# Designing a minibinder for Brachyspira molybdopterin adenylyltransferase

The target is molybdopterin adenylyltransferase from Brachyspira, or possibly one domain of it: MRILVITVSDRAYKGIYQDKSGEIIIKTLEEELKDKIINKIIIPDEYDIILNTLENNKDKFDIIITTGGTGLSQRDVTPEATMEFCKKEVRGVSDYLRQESMKETIFASLSRGYAGINDNVFVVNFPGSEKAAKYCTKLIVPLLEHIIAMIKGEGH

Starting binder: QDDWDEIKSPEAVKRSAKNLLTITTSPELRVYQKKLLEVLKKRLPPEEYEEVAREYEEKVREYDEENQ

Computed backbone of the complex, before any changes:
């Protein structure tokens, strides 16, 4: 499976700090998956940049994982850009990630993370912290092959 | 919040230059990327800046050839 990991962070993009969240997602995917190709990019918290990044990569990947931009600030716009991009919401996945994460911290209830599909690509938003990104990666891994099969199975 | 002035440690300057060169150069990203180049011009030695700028312009050219 082909996976793109997108870190959405003004400060990581500007190099002010190391992208630990994107790095831990990749490390966890490499440990848990056998047959994968994983690419990583870092982009700023800009609605138009997030949306265009999703559009430009939709045919190159099966799974797109974002981390960051899911909080309550004015700069947190990843869910809105993801909603605009996706044609079908996969509410069960975002609810599952939030529900399981609340077992670790009640502050997971504040995440506005989204999950959805545009044609043949599945997109899921993770929170921006390294700890949350690792946890969400472990939660999603068992679903990934089934998600891809379901997207392909009926469609031809 | 304008974090551009925080790009000043050697580590931050190196990471920002790498990030500039690893993402797509589609037209909508170039305004942001050119802002970053202006900061790098002030923070990198001239030789290193010229190398980054040349590599960025090559990525822009490659993008335009691929998408036109």
């Amino acid at each position: 499976m082909r996976i793109l990991v997108i870190t959405v962070s003004d400060r990581a993009y500007k190099g002010i700090y190391q992208d630990k969240s994107g790095e831990i997602i990749i490390k966890t995917l490499e440990e848990e998956l056998k047959d994968k190709i994983i690419n990583k990019i870092i982009i700023p918290d800009e609605y138009d940049i997030i949306l265009n990044t999703l559009e430009n990569n939709k045919d190159k990947f099966d799974i797109i994982i974002t981390t960051g931009g899911t909080g309550l600030s004015q700069r947190d716009v990843t869910p809105e850009a993801t909603m605009e991009f996706c044609k079908k919401e996969v509410r069960g996945v975002s609810d599952y990630l939030r529900q399981e994460s609340m077992k670790e911290t009640i502050f997971a209830s504040l995440s506005r993370g989204y999950a959805g599909i545009n044609d043949n690509v599945f997109v899921v938003n993770f929170p921006g912290s390294e700890k949350a990104a690792k946890y969400c990666t472990k939660l999603i891994v068992p679903l990934l092959e089934h998600i891809i099969a379901m997207i392909k199975g009926e469609g031809h | 919040q304008d974090d551009w002035d925080e790009i000043k440690s050697p580590e931050a300057v190196k990471r920002s230059a790498k990030n500039l060169l690893t993402i797509t150069t589609s037209p909508e990203l170039r305004v942001y990327q050119k802002k970053l180049l202006e900061v790098l011009k002030k923070r990198l030695p001239p030789e290193e800046y010229e190398e980054v700028a040349r590599e960025y312009e090559e990525k822009v050219r490659e993008y335009d050839e691929e998408n036109q």

All structures and binding effects here are computed predictions, with no laboratory measurement behind them.

## The first helix and its flanking loops

Step 1. Would you call mutating the binder's leucine 20 to asparagine a gain or a loss for binding?

Prediction: seemingly a loss. Leu20, in the first helix, only grazes the target's Tyr13, and the variant cannot be placed reliably on the target. Asparagine is more polar and less fond of helices, so the cost may lie in the binder's own fold. The starting design stays.

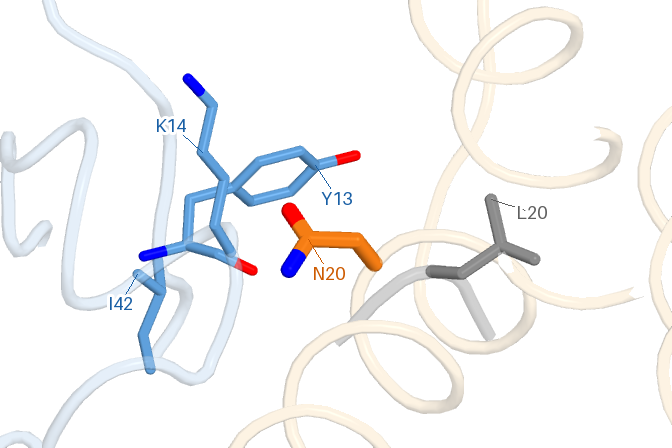
Leucine 20 to asparagine, overlaid on the earlier pose, with the old side chain gray, the new one orange and the target's Tyr13, Lys14 and Ile42 blue. The close-ups each come from a single predicted structure, whose polar contacts are dashed; the text goes by what most predictions agree on, which may be fewer bonds.

Step 2. Following isoleucine 7 to aspartate and serine 16 to leucine, how does the binder compare with the best design so far?

Prediction: it binds far worse. Ile7 in the opening loop and Ser16 in the first helix both rest against the target's Lys14, and the variant has no dependable pose. Losing a greasy contact or crowding the lysine could each be responsible. Neither mutation is kept.

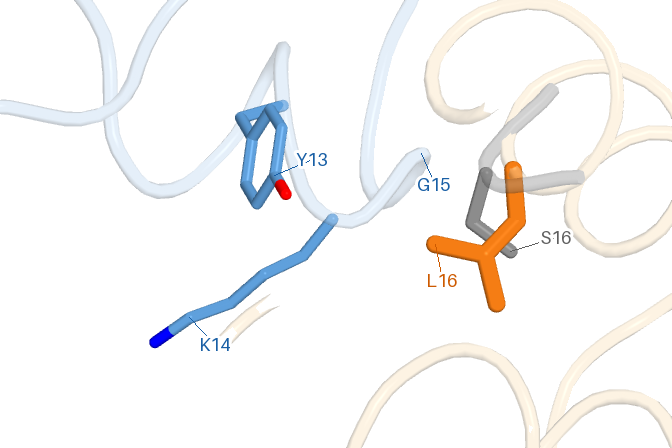
Serine 16 to leucine, near the target's Tyr13, Lys14 and Gly15.

Step 3. Is binding worse or better with asparagine 19 to glycine?

Prediction: far worse. From the first helix, Asn19 hydrogen-bonds to the target's backbone at Ala12 and Tyr13 and leans on that tyrosine. Glycine has no side chain to do this and also loosens helices, which may be why no convincing complex emerges. Asn19 stays.

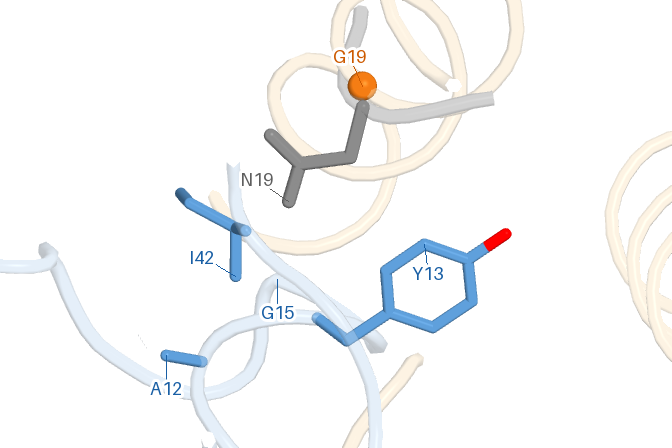
Asparagine 19 to glycine, overlaid on the earlier pose beside the target's Ala12, Tyr13, Gly15 and Ile42.

Step 4. Does isoleucine 23 to serine compromise recognition of the target?

Prediction: no, recognition improves. In the loop after the first helix, Ile23 simply lies against the target's Tyr13. Serine keeps that contact and adds a hydrogen bond, which apparently outweighs the binder's Tyr32 losing touch with the target's Glu46. Tyrosine offers a polar hydroxyl as well as a ring, so a small polar neighbor can suit it. This becomes the best design so far.

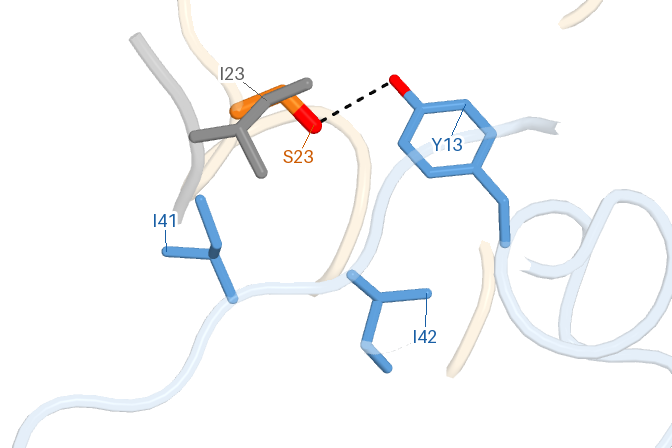
Isoleucine 23 to serine, with the target's Tyr13, Ile41 and Ile42.

Step 5. Is the interaction likely to be reinforced by glutamate 6 to serine together with isoleucine 7 to leucine?

Prediction: no, it is likely undermined. Serine still touches the target's Ile16 but gives up Glu6's salt bridge to Arg11, while leucine hardly reaches the target's Lys14. The binder's Asp3 and Asn19 also slip off the target's Ile16 and Tyr13, respectively. A new hydrogen bond from the binder's Gln33 to that tyrosine evidently cannot compensate, and both mutations are dropped.

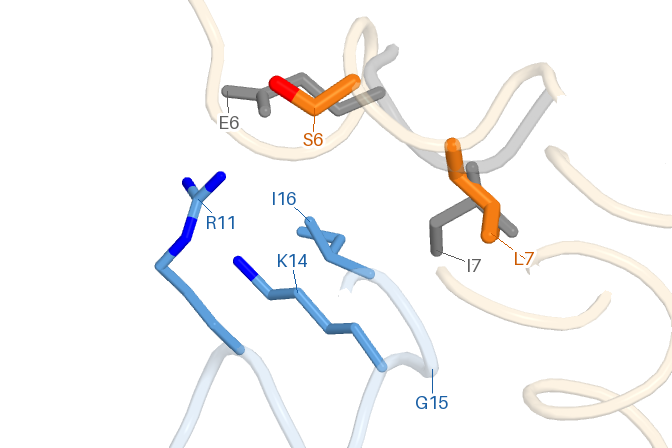
Glutamate 6 to serine and isoleucine 7 to leucine, beside the target's Arg11, Lys14, Gly15 and Ile16.

## The second helix and nearby loops

Step 6. Is leucine 36 to methionine a gain or a loss for binding?

Prediction: seemingly a gain. By now Leu36, in the second helix, only brushes the target's Tyr13. Methionine settles against it, probably because a longer, flexible, nonpolar chain can reach the ring. The binder's Gln33 gains a hydrogen bond to the same tyrosine, although Asn19 stops leaning on it. Met36 is carried forward.

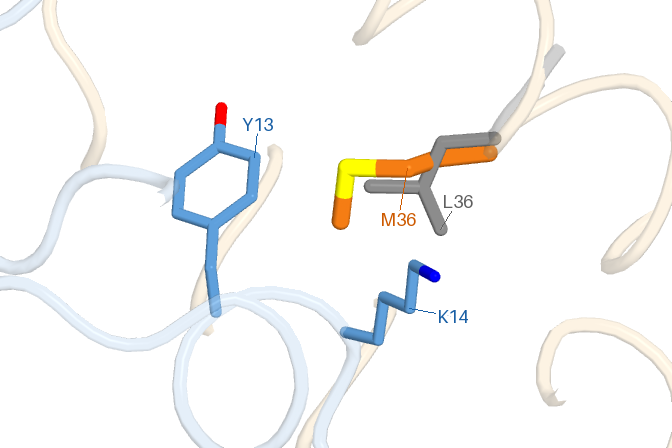
Leucine 36 to methionine, next to the target's Tyr13 and Lys14.

Step 7. After aspartate 3 to glutamate and methionine 36 to tryptophan, how does the binder compare with the best design so far?

Prediction: it binds far worse. Glu3 keeps the salt bridges to the target's Arg11 and Lys14, but loses the snug fit against that lysine and brings its negative charge near the target's Asp10. Trp36 touches the target's Lys14 as well as Tyr13. Charge repulsion, excess bulk or both may be at fault, and the pair is discarded.

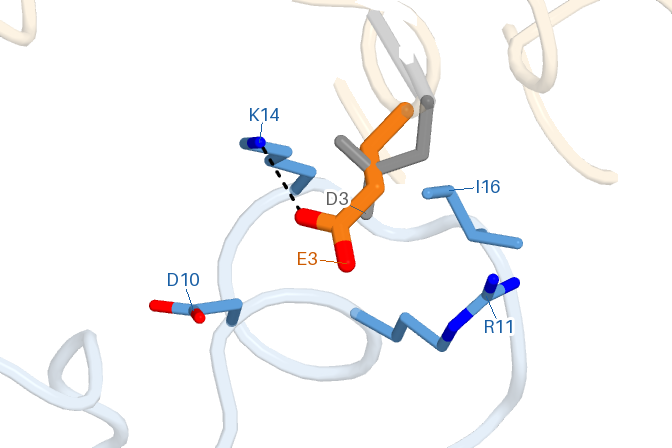
Aspartate 3 to glutamate, among the target's Asp10, Arg11, Lys14 and Ile16.

Step 8. Is binding worse or better with glutamate 28 to proline plus leucine 29 to tyrosine?

Prediction: better. At the start of the second helix, Glu28 touches the target's Ile49 and Asn52, whereas proline touches Asp48 and Asn52. Proline suits helix starts and removes a negative charge near that aspartate. Tyr29 keeps leucine's contact with the target's Ile49, trades Pro44 for Ile43 and hydrogen-bonds to Thr53.

The binder's Ser26 also gains a hydrogen bond to the target's Asn52, and Asn19 returns to the target's Tyr13. The credit cannot be divided, and both mutations are kept.

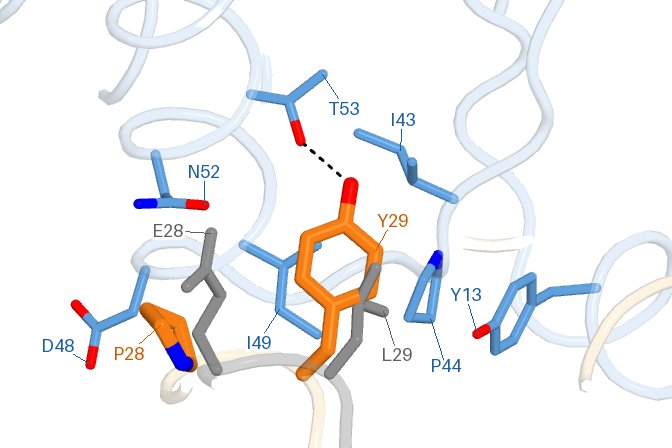
Leucine 29 to tyrosine and glutamate 28 to proline, with the target's Tyr13, Ile43, Pro44, Asp48, Ile49, Asn52 and Thr53.

Step 9. Does methionine 36 to arginine compromise recognition?

Prediction: yes, severely. Met36 lies against the target's Tyr13, but with arginine the binder finds no trustworthy pose. Arginine is also long and flexible, so its positive charge, near the target's Lys14, is a plausible culprit. Methionine remains.

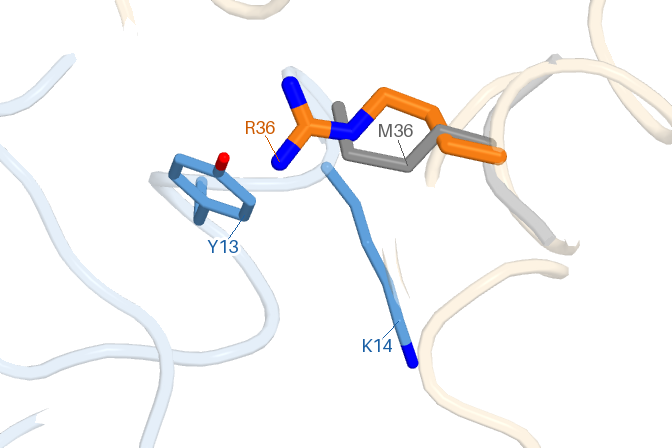
Methionine 36 to arginine, overlaid on the earlier pose near the target's Tyr13 and Lys14.

Step 10. Are tryptophan 4 to aspartate and serine 23 to leucine likely to reinforce the interaction?

Prediction: no, it is likely undermined, and badly. Asp4 replaces tryptophan's broad contact with the target's Lys14 by a salt bridge, while the binder's Asp3 loses its own bridge to that lysine. Leu23 touches the target's Tyr13 and Ile43 but cannot make serine's hydrogen bond.

The binder's Ser16 and Tyr29 gain contacts, yet Arg15 and Ser26 lose hydrogen bonds to the target's Ile16 backbone and Asn52, respectively. The new contacts seem a poor exchange, and neither mutation is retained.

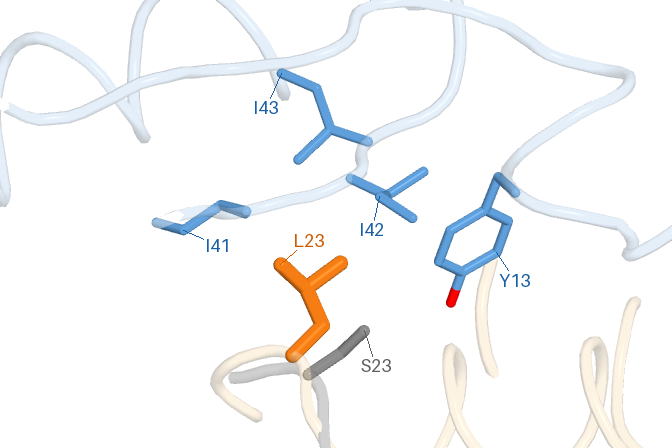
Serine 23 to leucine, beside the target's Tyr13, Ile41, Ile42 and Ile43.

Step 11. In your view, is proline 28 to tyrosine a gain or a loss for binding?

Prediction: seemingly neither, a wash. Tyrosine meets the same target residues, Asp48 and Asn52. Such different side chains performing alike suggests that proline's rigidity is not essential here. Pro28 stays.

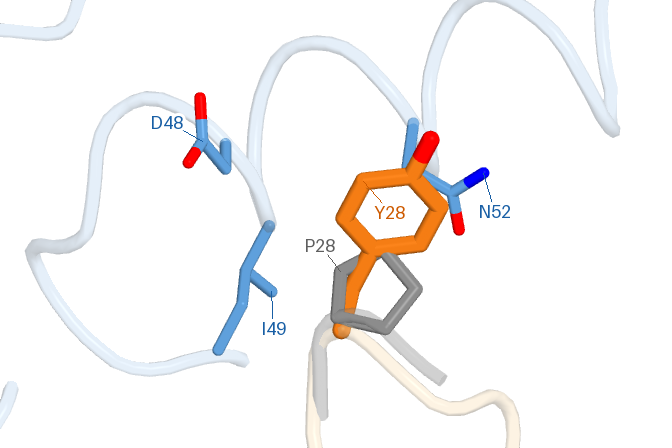
Proline 28 to tyrosine, facing the target's Asp48, Ile49 and Asn52.

Step 12. Following serine 26 to tyrosine and proline 28 to glycine, how does the binder compare with the best design so far?

Prediction: it binds far worse. In the loop before the second helix, Tyr26 touches the target's Asn52 without serine's hydrogen bond. Gly28 abandons the target's Asp48 and Asn52 and merely skims Ile49, while the binder's Ser23 sits less closely against the target's Tyr13. Either mutation could loosen this region, and both are set aside.

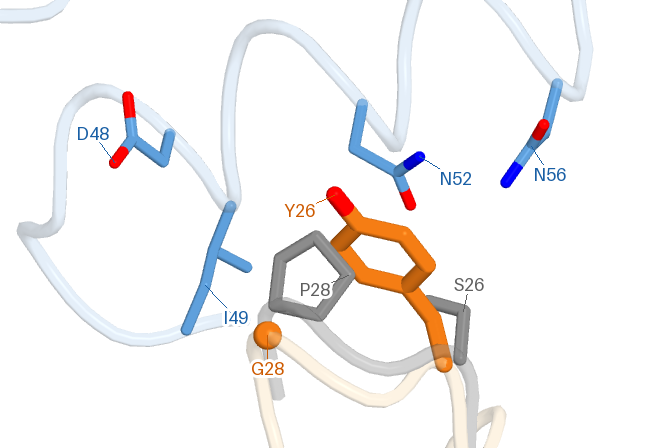
Serine 26 to tyrosine and proline 28 to glycine, near the target's Asp48, Ile49, Asn52 and Asn56.

## Across the helices and loops

Step 13. Is binding worse or better with glutamate 11 to phenylalanine and tyrosine 29 to histidine?

Prediction: far worse. Glu11, in the first helix, scarcely reaches the target's Gly15, and phenylalanine makes no lasting contact. His29 keeps the target's Ile49 and the hydrogen bond to Thr53 but loses Ile43. The smaller, more polar ring may cover these isoleucines poorly, though an exposed phenylalanine could also hurt. Neither is adopted.

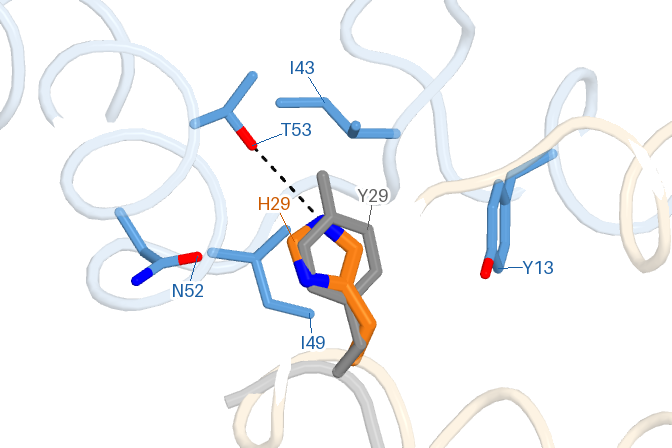
Tyrosine 29 to histidine, with the target's Tyr13, Ile43, Ile49, Asn52 and Thr53.

Step 14. Do arginine 15 to glutamine and serine 23 to arginine compromise recognition?

Prediction: yes, heavily. From the first helix, Arg15 hydrogen-bonds to the target's backbone at Gly15 and Ile16 and lies along Gly15, Tyr17 and Gln18. The shorter glutamine only touches Gly15. Arg23 contacts the target's Tyr13 and Ile42 but lacks serine's hydrogen bond.

The binder's Asn19, Ser26 and Pro28 lose contacts too, and its Asp3 moves against the target's Arg11 and near the like-charged Asp10. The disruption seems widespread, and both mutations are dropped.

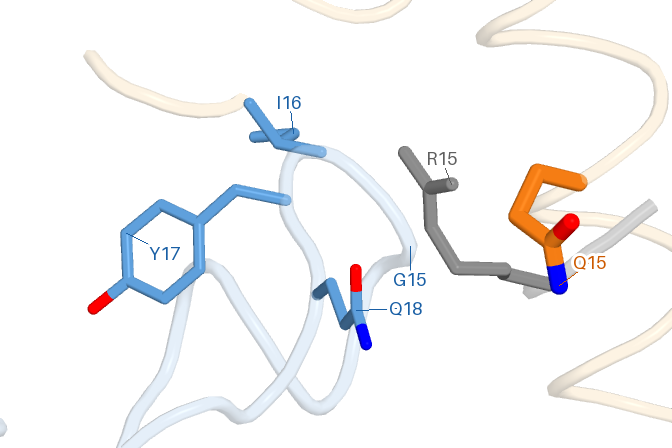
Arginine 15 to glutamine, alongside the target's Gly15, Ile16, Tyr17 and Gln18.

Step 15. Is the interaction likely to be reinforced by alanine 17 to valine and glutamate 62 to lysine?

Prediction: yes, likely reinforced. Neither position 17, in the first helix, nor position 62, in the third, holds a steady contact with the target before or after. The contacts therefore do not explain the gain, which might reflect the binder's internal packing or overall charge. Both mutations join the best design so far.

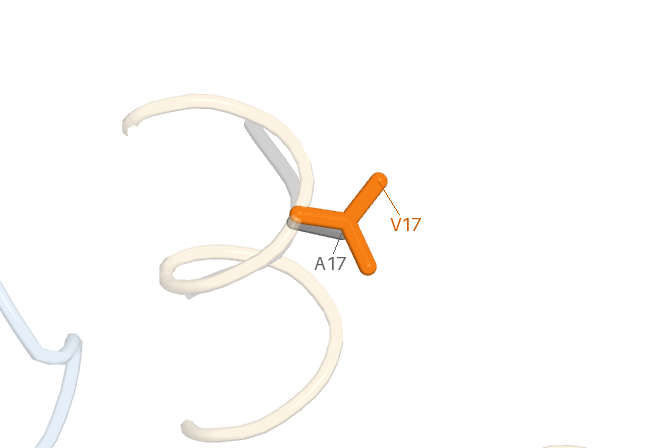
Alanine 17 to valine, with no target residue close enough to draw.

Step 16. Would you call aspartate 3 to proline a gain or a loss for binding?

Prediction: seemingly a large loss. Asp3 forms salt bridges with the target's Arg11 and Lys14 and nestles against Lys14 and Ile16. Proline retains only a nonpolar contact with the lysine, so the missing charge pairing is a likely cause. Asp3 stays.

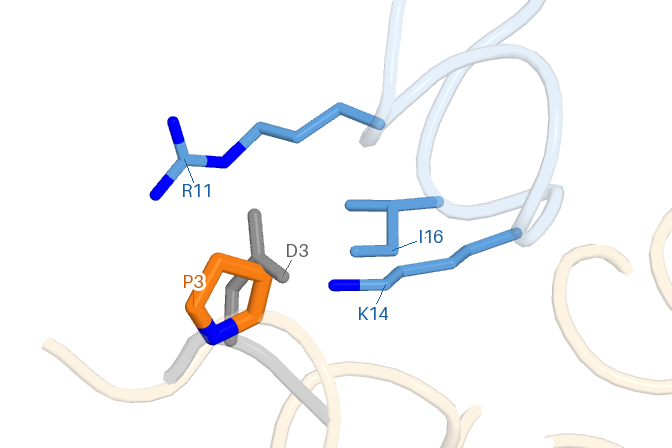
Aspartate 3 to proline, near the target's Arg11, Lys14 and Ile16.

## What this target wants from a binder

The best design overall comes from step 15 and carries Val17, Ser23, Pro28, Tyr29, Met36 and Lys62. It is predicted to bind far better than the starting design, with a confidently modelled interface.

Final binder: QDDWDEIKSPEAVKRSVKNLLTSTTSPPYRVYQKKMLEVLKKRLPPEEYEEVAREYEEKVRKYDEENQ

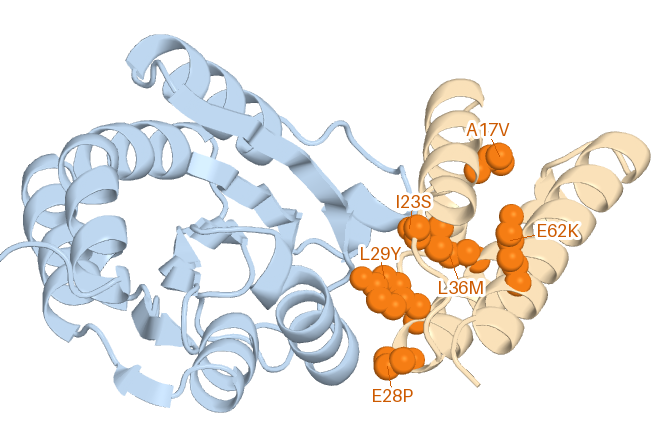
The final complex, with the target pale blue, the binder pale orange and side chains that differ from the start as orange spheres.

The predictions favor surrounding the target's Tyr13 with hydrogen bonds and nonpolar contact. On the binder, that means Asn19 reaching the backbone, a small hydroxyl at 23 and a flexible, uncharged methionine at 36, supported by Tyr32 and Gln33.

Around the target's Arg11, Lys14 and Ile16, they favor a short acid at binder position 3, glutamate at 6 and hydrophobic side chains at 4 and 7, with Arg15 gripping the neighboring backbone. Toward the target's Ile43, Ile49, Asn52 and Thr53, they favor a hydrogen-bonding aromatic, tyrosine, at binder position 29, serine at 26 and either proline or tyrosine at 28. Many of these preferences rest on paired mutations and are tentative.

The clearest things to avoid in the binder are proline at 3, glycine at 19, asparagine at 20 and arginine at 36. Variants with larger replacements for Ser23, or an acid close to the target's Asp10, also fare poorly in the predictions, though always alongside another mutation.